Tuning an antibody Fv against a Mucilaginibacter histidine kinase domain

The starting design is an antibody Fv, a VH chain paired with a VL chain, and it has no reliably modelled position on its target. That target is a Mucilaginibacter protein containing a signal transduction histidine kinase dimerisation/phosphoacceptor domain. Nothing here is measured in a lab: all structures and outcomes are computed.

Target: MKSPAKDKTKANSPGKTSDDTLRTLKHDINNQLSNILLALEQLRYEIPDASEDCTFYLESISLSTKKINALLKETE

Starting design: VH: EVKLEESGGGLVQPGGSMKLSCVASGITVSLVVTSWVRQSPEKGLEWVAEIEHAFGGSATHYAASVKGRFTISRDDSKSSVYLQMNNLRPEDTGIYYCTTPAVPVPGFAYWGQGTSLTVSS VL: DIVLTQSPASLAVSLGQRATISCRASESLFYADENLLNWFQQRPGQPPKLLIYAASKLHSGVPARFSGSGSGTDFSLNIHPMEEDDTAMYFCQQSYKLPFTFGGGTKLEIK

In silico complex, binder last:
């Protein structure tokens, strides 16, 4: 879950600076990355006897998600 | 399945301190926003504080009525979130709930059973 | 702070009939194509339970006889048909901006 009430003006609001828009975008992306990892955790509970292939894909998604977060941190 | 269990409430005098704990299982607390919401007959349900997921920098936010007196924190290794409450006032009396979202459901989807705090002389 | 005003404060409805609870927000809750208004049920001695999120989306496990509608500042929770287990307090809650706020509640009873 994300918290939209940080009083950030969003990109659909005219007049917002490009730096503020980029900060808002990075925050929103990180919210979605966190949601993806949470969903993967819940999914693992729902398929306790997952095949090797299924487990591999779950781990691959998790790794890619963490890599995206690391790339975003590099832009700070 | 997700479980949240609050503890640490009790009776305390005005000006005192209390620390609440929320232990989570079935969910990684660093991946969700965790919130404290309190309930009293006089004020109903009130959002108190939140701590953001780690990807959002674990930023904290507080209701104006508790800012400067309450501190929310998270210990990922213990799957726990805490609310340190200082300089307590009678109006802080209530049942304190720990809550988290459930993707894709925002807000307050999972709730503990609550822990009772009474601030009285 | 966004004030949520619920009406009525108390409502008694016959089994099988329709219950309608209103929530009015002091400012629009519309953001990114969603209305950030949620509905909760609270039975005595229990924590709140999420029923509806984003004004109209049914939370998993909630019976289809619950529905939400509205946009902007005016929202409604509908229960039809009313069942005995629906006797509870009902709260609206906004996730549009901090501090997140709740309505004052509506007590719903069987007539």
């Amino acid at each position: 879950m994300k918290s939209p009430a940080k009083d950030k003006t969003k990109a659909n609001s005219p007049g917002k600076t490009s730096d503020d828009t980029l900060r808002t975008l990075k925050h929103d992306i990180n919210n979605q990355l966190s949601n993806i990892l949470l969903a993967l955790e819940q999914l693992r509970y729902e398929i306790p006897d997952a095949s090797e292939d299924c487990t591999f894909y779950l781990e691959s998604i998790s790794l890619s998600t963490k890599k995206i977060n690391a790339l975003l941190k590099e832009t700070e | 399945e997700v479980k949240l269990e609050e503890s640490g409430g009790g009776l305390v005098q005005p000006g005192g301190s209390m620390k609440l704990s929320c232990v989570a299982s079935g969910i990684t607390v660093s991946l969700v926003v965790t919130s404290w919401v309190r309930q009293s007959p006089e004020k109903g349900l009130e959002w108190v504080a939140e701590i953001e997921h780690a990807f959002g920098g674990s930023a904290t936010h507080y209701a104006a009525s508790v800012k400067g007196r309450f501190t929310i924190s998270r210990d990922d290794s213990k799957s726990s979130v805490y609310l340190q409450m200082n300089n307590l006032r009678p109006e802080d009396t209530g049942i304190y709930y720990c809550t988290t979202p459930a993707v894709p459901v925002p807000g307050f989807a999972y709730w503990g059973q609550g822990t009772s705090l009474t601030v009285s002389s | 702070d966004i004030v949520l005003t619920q009406s009525p404060a108390s409502l008694a409805v016959s089994l099988g009939q329709r219950a309608t609870i209103s929530c009015r927000a002091s400012e629009s809750l519309f953001y990114a194509d969603e209305n950030l208004l949620n509905w909760f049920q609270q039975r005595p001695g229990q924590p709140p339970k999420l029923l509806i999120y984003a004004a109209s989306k049914l939370h998993s496990g909630v019976p289809a006889r619950f529905s939400g509608s509205g946009s902007g500042t005016d929202f409604s929770l509908n229960i039809h048909p009313m069942e005995e287990d629906d006797t509870a307090m009902y709260f609206c809650q906004q996730s549009y901006k901090l501090p997140f706020t709740f309505g004052g509640g509506t007590k719903l009873e069987i007539k």

Residues are numbered sequentially along each chain, not by an antibody scheme. Each candidate is made from the working design, the best so far, and compared with it.

Problem: VH E52R in CDR-H2 and VL Y31R in CDR-L1 replace residues with no dependable contacts. What do they do to the interaction with the target?

Solution: They are predicted to loosen it. The Fv still has no settled position, so contacts cannot explain the decline. The starting design stays.

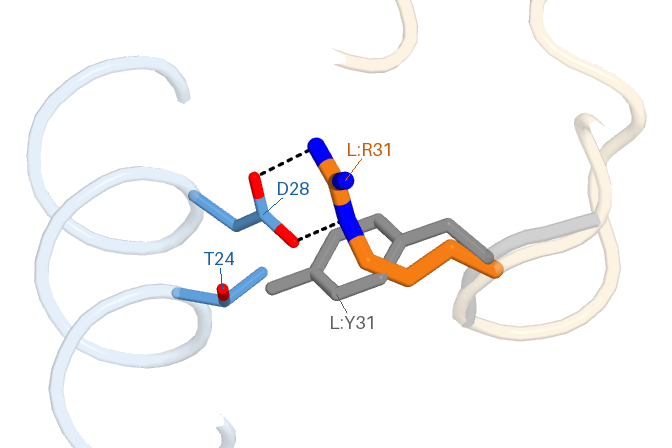
VL Y31R near target Thr24 and Asp28, with the old binder laid onto the new pose, the old side chain gray, the new one orange and target residues blue. Each close-up shows one of several predicted models, with close polar atoms joined by dashes; the text follows the consensus of the predictions, so the two can differ.

Problem: VH H53N in CDR-H2 and VH P106Q in CDR-H3 replace ring-bearing residues, neither with a known partner. Is the effect on affinity positive, negative or null?

Solution: Negative, by prediction. The two amides bring no trustworthy docking, and the cause is unclear. Neither is kept.

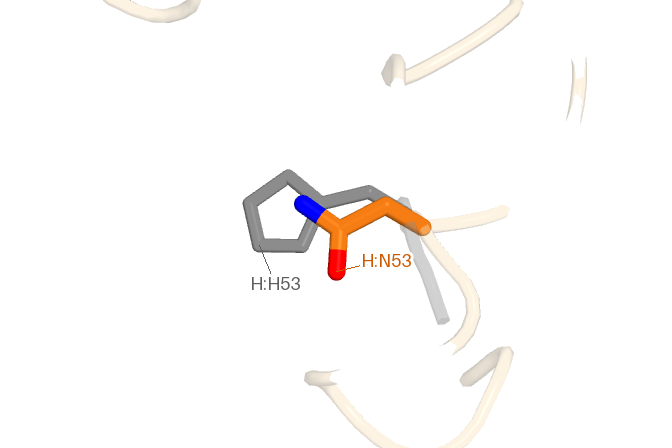
VH H53N, with the old binder laid onto the new pose and no target residue close enough to draw.

Problem: VH L31Y and VH V32M enlarge neighboring CDR-H1 residues whose contacts are undefined. Do they make the binder stickier?

Solution: No, it is modelled as less sticky. The added bulk leaves its placement uncertain, and the pair is dropped.

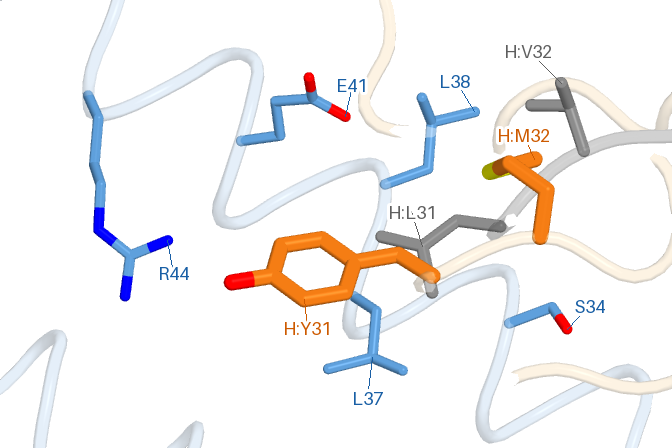
VH L31Y and V32M with target Ser34, Leu37, Leu38, Glu41 and Arg44.

Problem: VH V32Y in CDR-H1 and VL K97Y in CDR-L3 put tyrosines at positions without established contacts. Would the Fv bind any differently?

Solution: Yes, it is expected to bind more weakly. Tyrosine is common in antibody interfaces, but these two yield no convincing complex and are discarded.

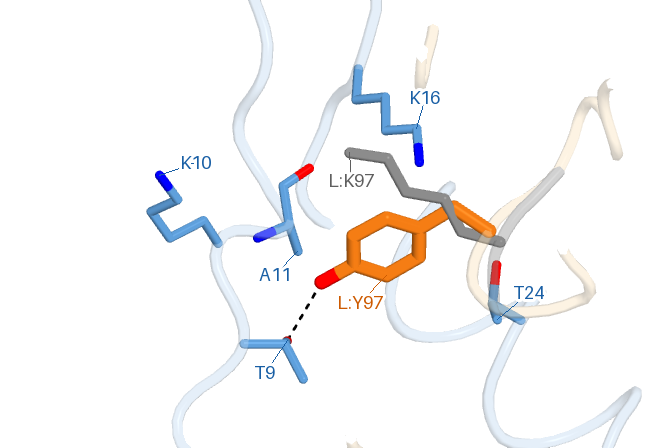
VL K97Y near target Thr9, Lys10, Ala11, Lys16 and Thr24, with the old binder laid onto the new pose.

Problem: VH T28L in CDR-H1 and VL Y31F in CDR-L1 each remove a hydroxyl from a residue with no assignable partner. Should we expect a boost in binding?

Solution: No, expect a decline. The greasier loops still find no definite site, so neither substitution can be singled out. Both are left behind.

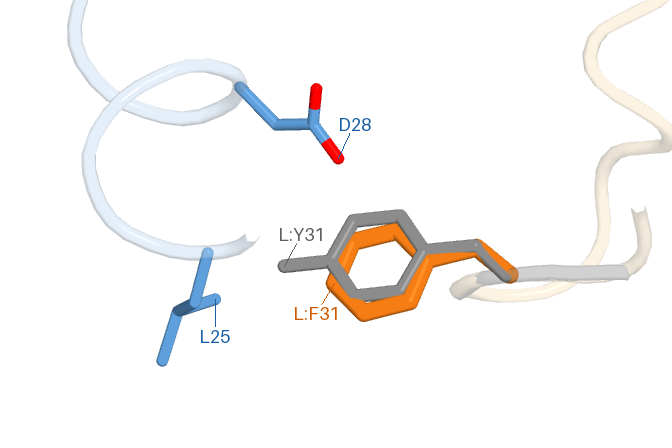
VL Y31F near target Leu25 and Asp28, with the old binder laid onto the new pose.

Problem: VH G26M in CDR-H1 and VH P106Y in CDR-H3 come with VL L98M and F100V in CDR-L3. None of the old residues has reliable contacts. Does the set damage the interface?

Solution: Yes, predicted binding suffers. The docking remains unresolved and offers no explanation. The starting design stays.

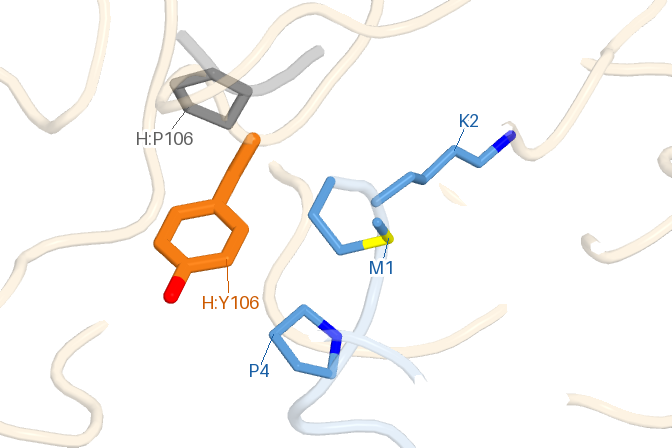
VH P106Y with target Met1, Lys2 and Pro4.

Problem: VH F55M in CDR-H2 and VH A102G in CDR-H3 again replace residues with no dependable contacts. What do they do to the interaction?

Solution: They are predicted to tighten it, and this becomes the working design. The Fv now has a credible position. VH Met55 rests against target Leu33, Ser34, Leu37, Thr65, Lys66 and Asn69, with a backbone hydrogen bond to Asn69. VH Gly102 only grazes target Met1. Flexible methionine may fit this helical surface better than a rigid ring, though the glycine could also help by freeing CDR-H3.

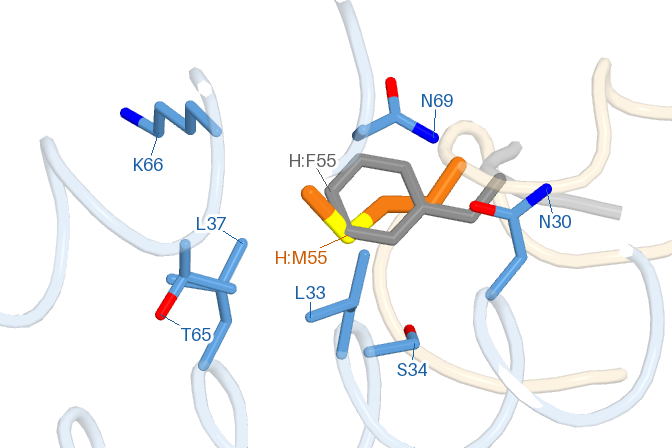
VH F55M with target Asn30, Leu33, Ser34, Leu37, Thr65, Lys66 and Asn69.

Problem: VH Gly26 makes a backbone hydrogen bond to target Gln42, and VH Val103 in CDR-H3 leans on target Leu38. Is the effect of VH G26A with V103I positive, negative or null?

Solution: Null, as computed. The Fv shifts, and VH Ile103 reaches target Asn35 as well as Leu38, while VH Ala26 merely brushes Gln42. The extra packing may offset the lost bond. The working design stands.

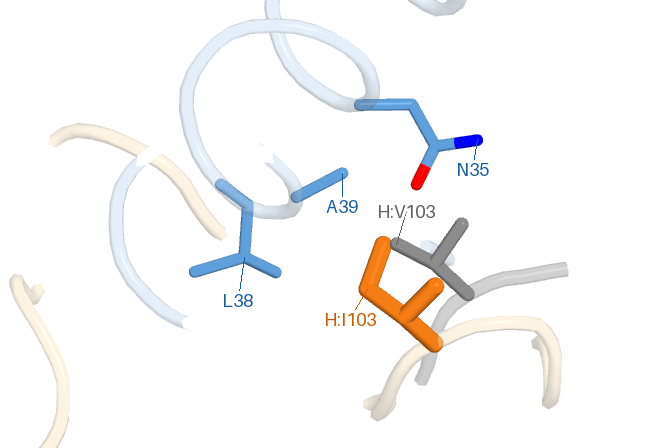
VH V103I with target Asn35, Leu38 and Ala39.

Problem: VL Tyr96 and Lys97 in CDR-L3 both skim target Ala5. Do VL Y96K and K97S make the binder stickier?

Solution: No, it is predicted to be about equally sticky. The pose moves and neither new residue keeps a lasting contact, suggesting that those light touches matter little. The pair is not kept.

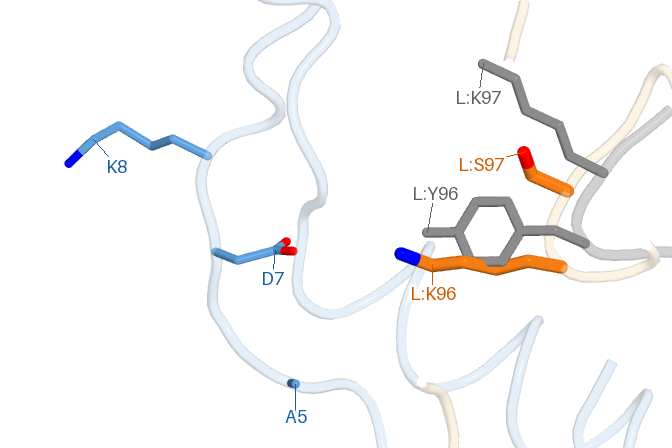
VL Y96K and K97S with target Ala5, Asp7 and Lys8.

Problem: VH Thr28 hydrogen bonds to target Glu41. VH His53 lies against target Lys2, Asn30, Asn31 and Ser34 and hydrogen bonds to Asn31. Would VH T28R with H53L bind any differently?

Solution: Yes, far more weakly in the prediction, and the Fv loses its defined position. Leucine cannot reproduce the histidine's side-chain hydrogen bonding, and arginine, despite a charge that complements glutamate, may be too long for the threonine's place. Either could be responsible, and both are rejected.

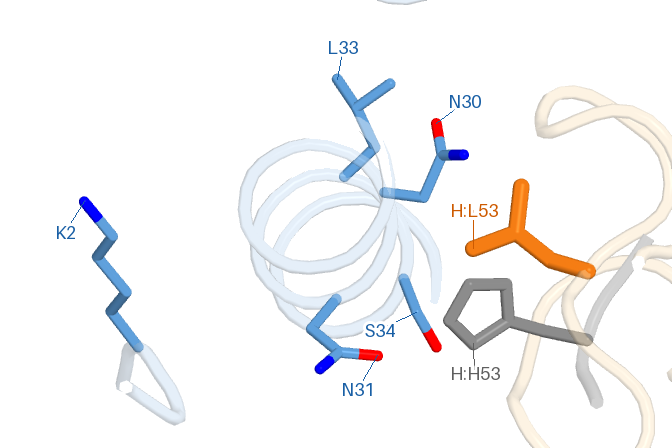
VH H53L with target Lys2, Asn30, Asn31, Leu33 and Ser34.

Problem: VH T28S shrinks the partner of target Glu41, and VH V33A shrinks a CDR-H1 residue resting on target Lys2. Should we expect a boost?

Solution: No, expect essentially no change. VH Ser28 keeps the hydrogen bond to Glu41 and adds a backbone one, while VH Ala33 loses contact. A small hydroxyl residue seems sufficient at VH position 28. The working design is unchanged.

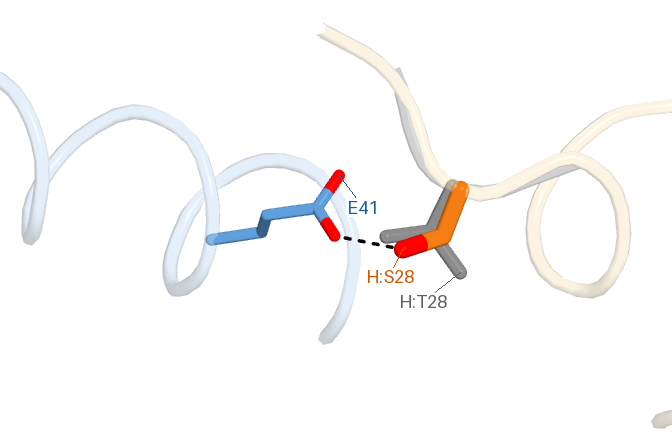
VH T28S with target Glu41.

Problem: VH Met55 spans target Leu33, Ser34, Leu37, Thr65, Lys66 and Asn69, and VL Phe100 sits against target Ser3. Do VH M55L and VL F100Y damage the interface?

Solution: No, predicted binding holds. In a shifted pose, VH Leu55 gives up target Thr65 and Lys66 but keeps the rest, including the backbone bond to Asn69. VL Tyr100 grazes target Lys2, Ser3 and Ala5. Leucine apparently covers the essential part of the patch, but the pair is not adopted.

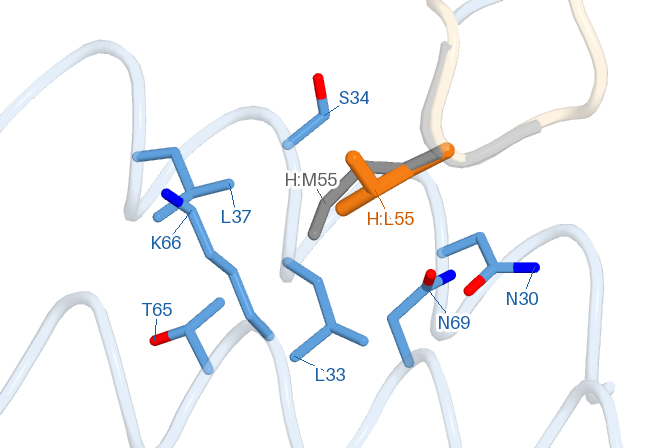
VH M55L with target Asn30, Leu33, Ser34, Leu37, Thr65, Lys66 and Asn69.

Problem: VH Glu50 in CDR-H2 has no steady partner, VH Gly102 and Pro106 brush target Met1, and VL Ser95 in CDR-L3 brushes target Ala5. What do VH E50D, G102L and P106Q with VL S95A do to the interaction?

Solution: They are predicted to loosen it greatly, leaving no reliable docking. Such faint old contacts hardly explain the loss. Replacing glycine and proline may distort CDR-H3, but no substitution is isolated. All are discarded.

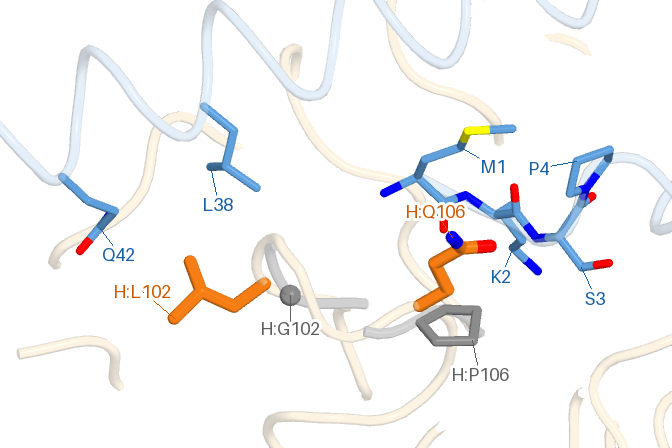
VH G102L and P106Q with target Met1, Lys2, Ser3, Pro4, Leu38 and Gln42.

Problem: VH Pro101 in CDR-H3 rests on target Met1, while VL Tyr31 lies against target Asp28 and hydrogen bonds to it. Is the effect of VH P101G with VL Y31R positive, negative or null?

Solution: Strongly positive, by prediction, and both enter the working design. VL Arg31 forms a salt bridge with target Asp28 and lies along Thr24, while VH Gly101 has no stable contact. As the Fv shifts, VH Pro106 settles against target Asn31, VH His53 stops packing there, and VH Val32 leaves target Leu38.

Charge pairing and a more flexible CDR-H3 may both contribute. VL Y31R fared worse alongside VH E52R in the starting design, so its value probably depends on the surrounding loops placing it.

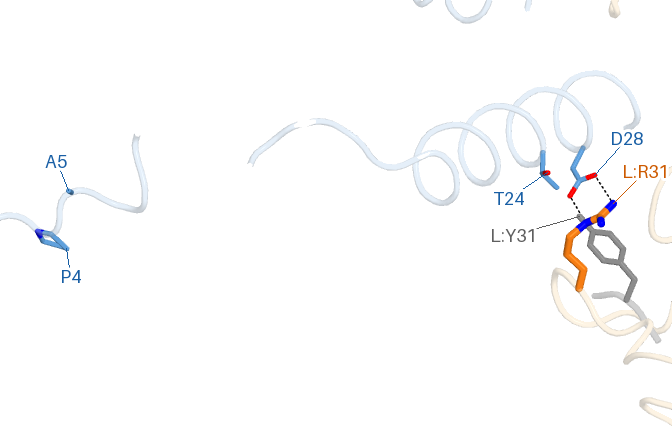
VL Y31R with target Pro4, Ala5, Thr24 and Asp28.

Problem: VH Gly26 now only skims target Gln42, VH Glu52 skims target His27, and VL Ser95 and Phe100 have no steady partners. Do VH G26R and E52R with VL S95D and F100Y make the binder stickier?

Solution: Yes, it is modelled as stickier, and all four are carried forward. VH Arg52 hydrogen bonds to target Asn31, and VL Tyr100 grazes target His27. VH Arg26 and VL Asp95 make no lasting contact. The long hydrogen-bond donor at VH position 52 is a plausible contributor, though it is not tested alone and brought no gain in the pair tried on the unsettled starting design.

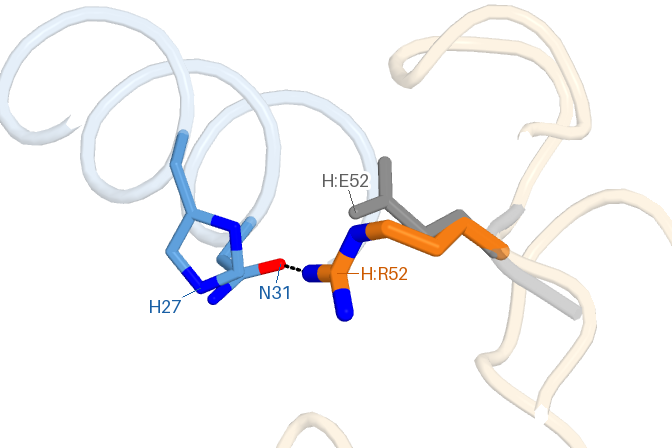
VH E52R with target His27 and Asn31.

Problem: VL S28T in CDR-L1 and VL K97S in CDR-L3 replace residues with no steady hold on the target. Would the Fv bind any differently?

Solution: No, essentially no differently in the prediction. The new residues also stay out of contact, which probably explains it. Neither is kept.

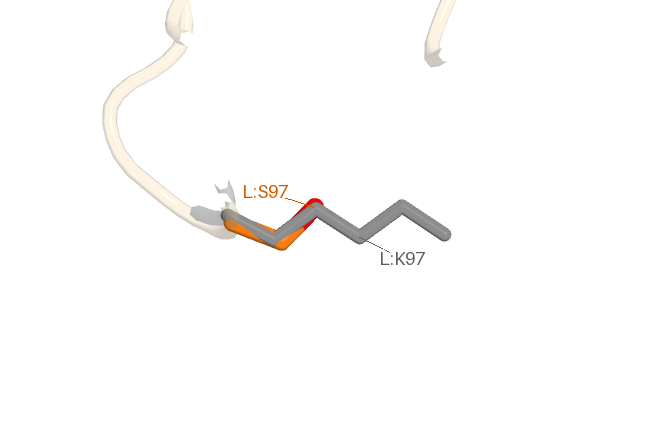
VL K97S, with no target residue close enough to draw.

The best design overall carries VH G26R, E52R, F55M, P101G and A102G with VL Y31R, S95D and F100Y. It is predicted to bind far better than the start, with moderate confidence in its interface.

Final design: VH: EVKLEESGGGLVQPGGSMKLSCVASRITVSLVVTSWVRQSPEKGLEWVAEIRHAMGGSATHYAASVKGRFTISRDDSKSSVYLQMNNLRPEDTGIYYCTTGGVPVPGFAYWGQGTSLTVSS VL: DIVLTQSPASLAVSLGQRATISCRASESLFRADENLLNWFQQRPGQPPKLLIYAASKLHSGVPARFSGSGSGTDFSLNIHPMEEDDTAMYFCQQDYKLPYTFGGGTKLEIK

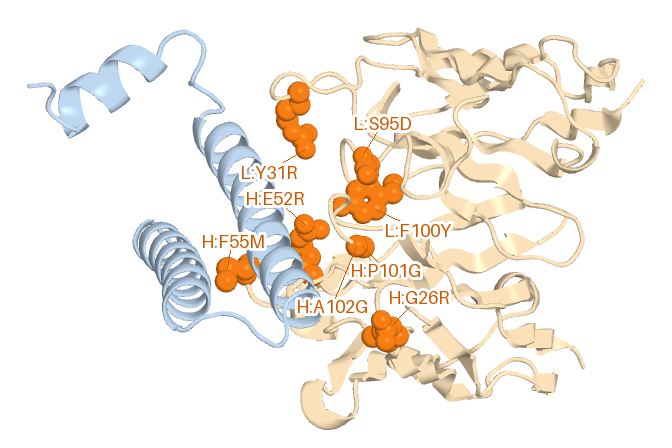
The whole final complex, with the target pale blue, the binder pale orange and side chains that differ from the start as orange spheres.

The predictions favor a binder that covers the helical surface from target Thr24 to Glu41 and reaches across to Lys66 and Asn69. In the hydrophobic part, they favor aliphatic side chains. Methionine at VH position 55, with leucine apparently tolerated, covers target Leu33 and Leu37 and makes backbone hydrogen bonds to Asn30 and Asn69. VH Ile27, Leu31 and Val103 gather around target Leu38, with VH Leu31 also making a backbone bond to target Ser34.

Around this core, the predictions favor matched polar partners: threonine or serine at VH position 28 for target Glu41, VH Arg52 and His53 for target Asn31, and VL Arg31 for target Asp28. In CDR-H3 they favor glycines at VH positions 101 and 102, with VH Pro106 against target Asn31.

They disfavor the combinations that replace VH Thr28 and His53 with arginine and leucine, or that put bulk at VH position 102 while removing Pro106, and they offer little reward for adjusting light touches on the target's N-terminal tail. Since every substitution comes with others, these preferences remain inferences.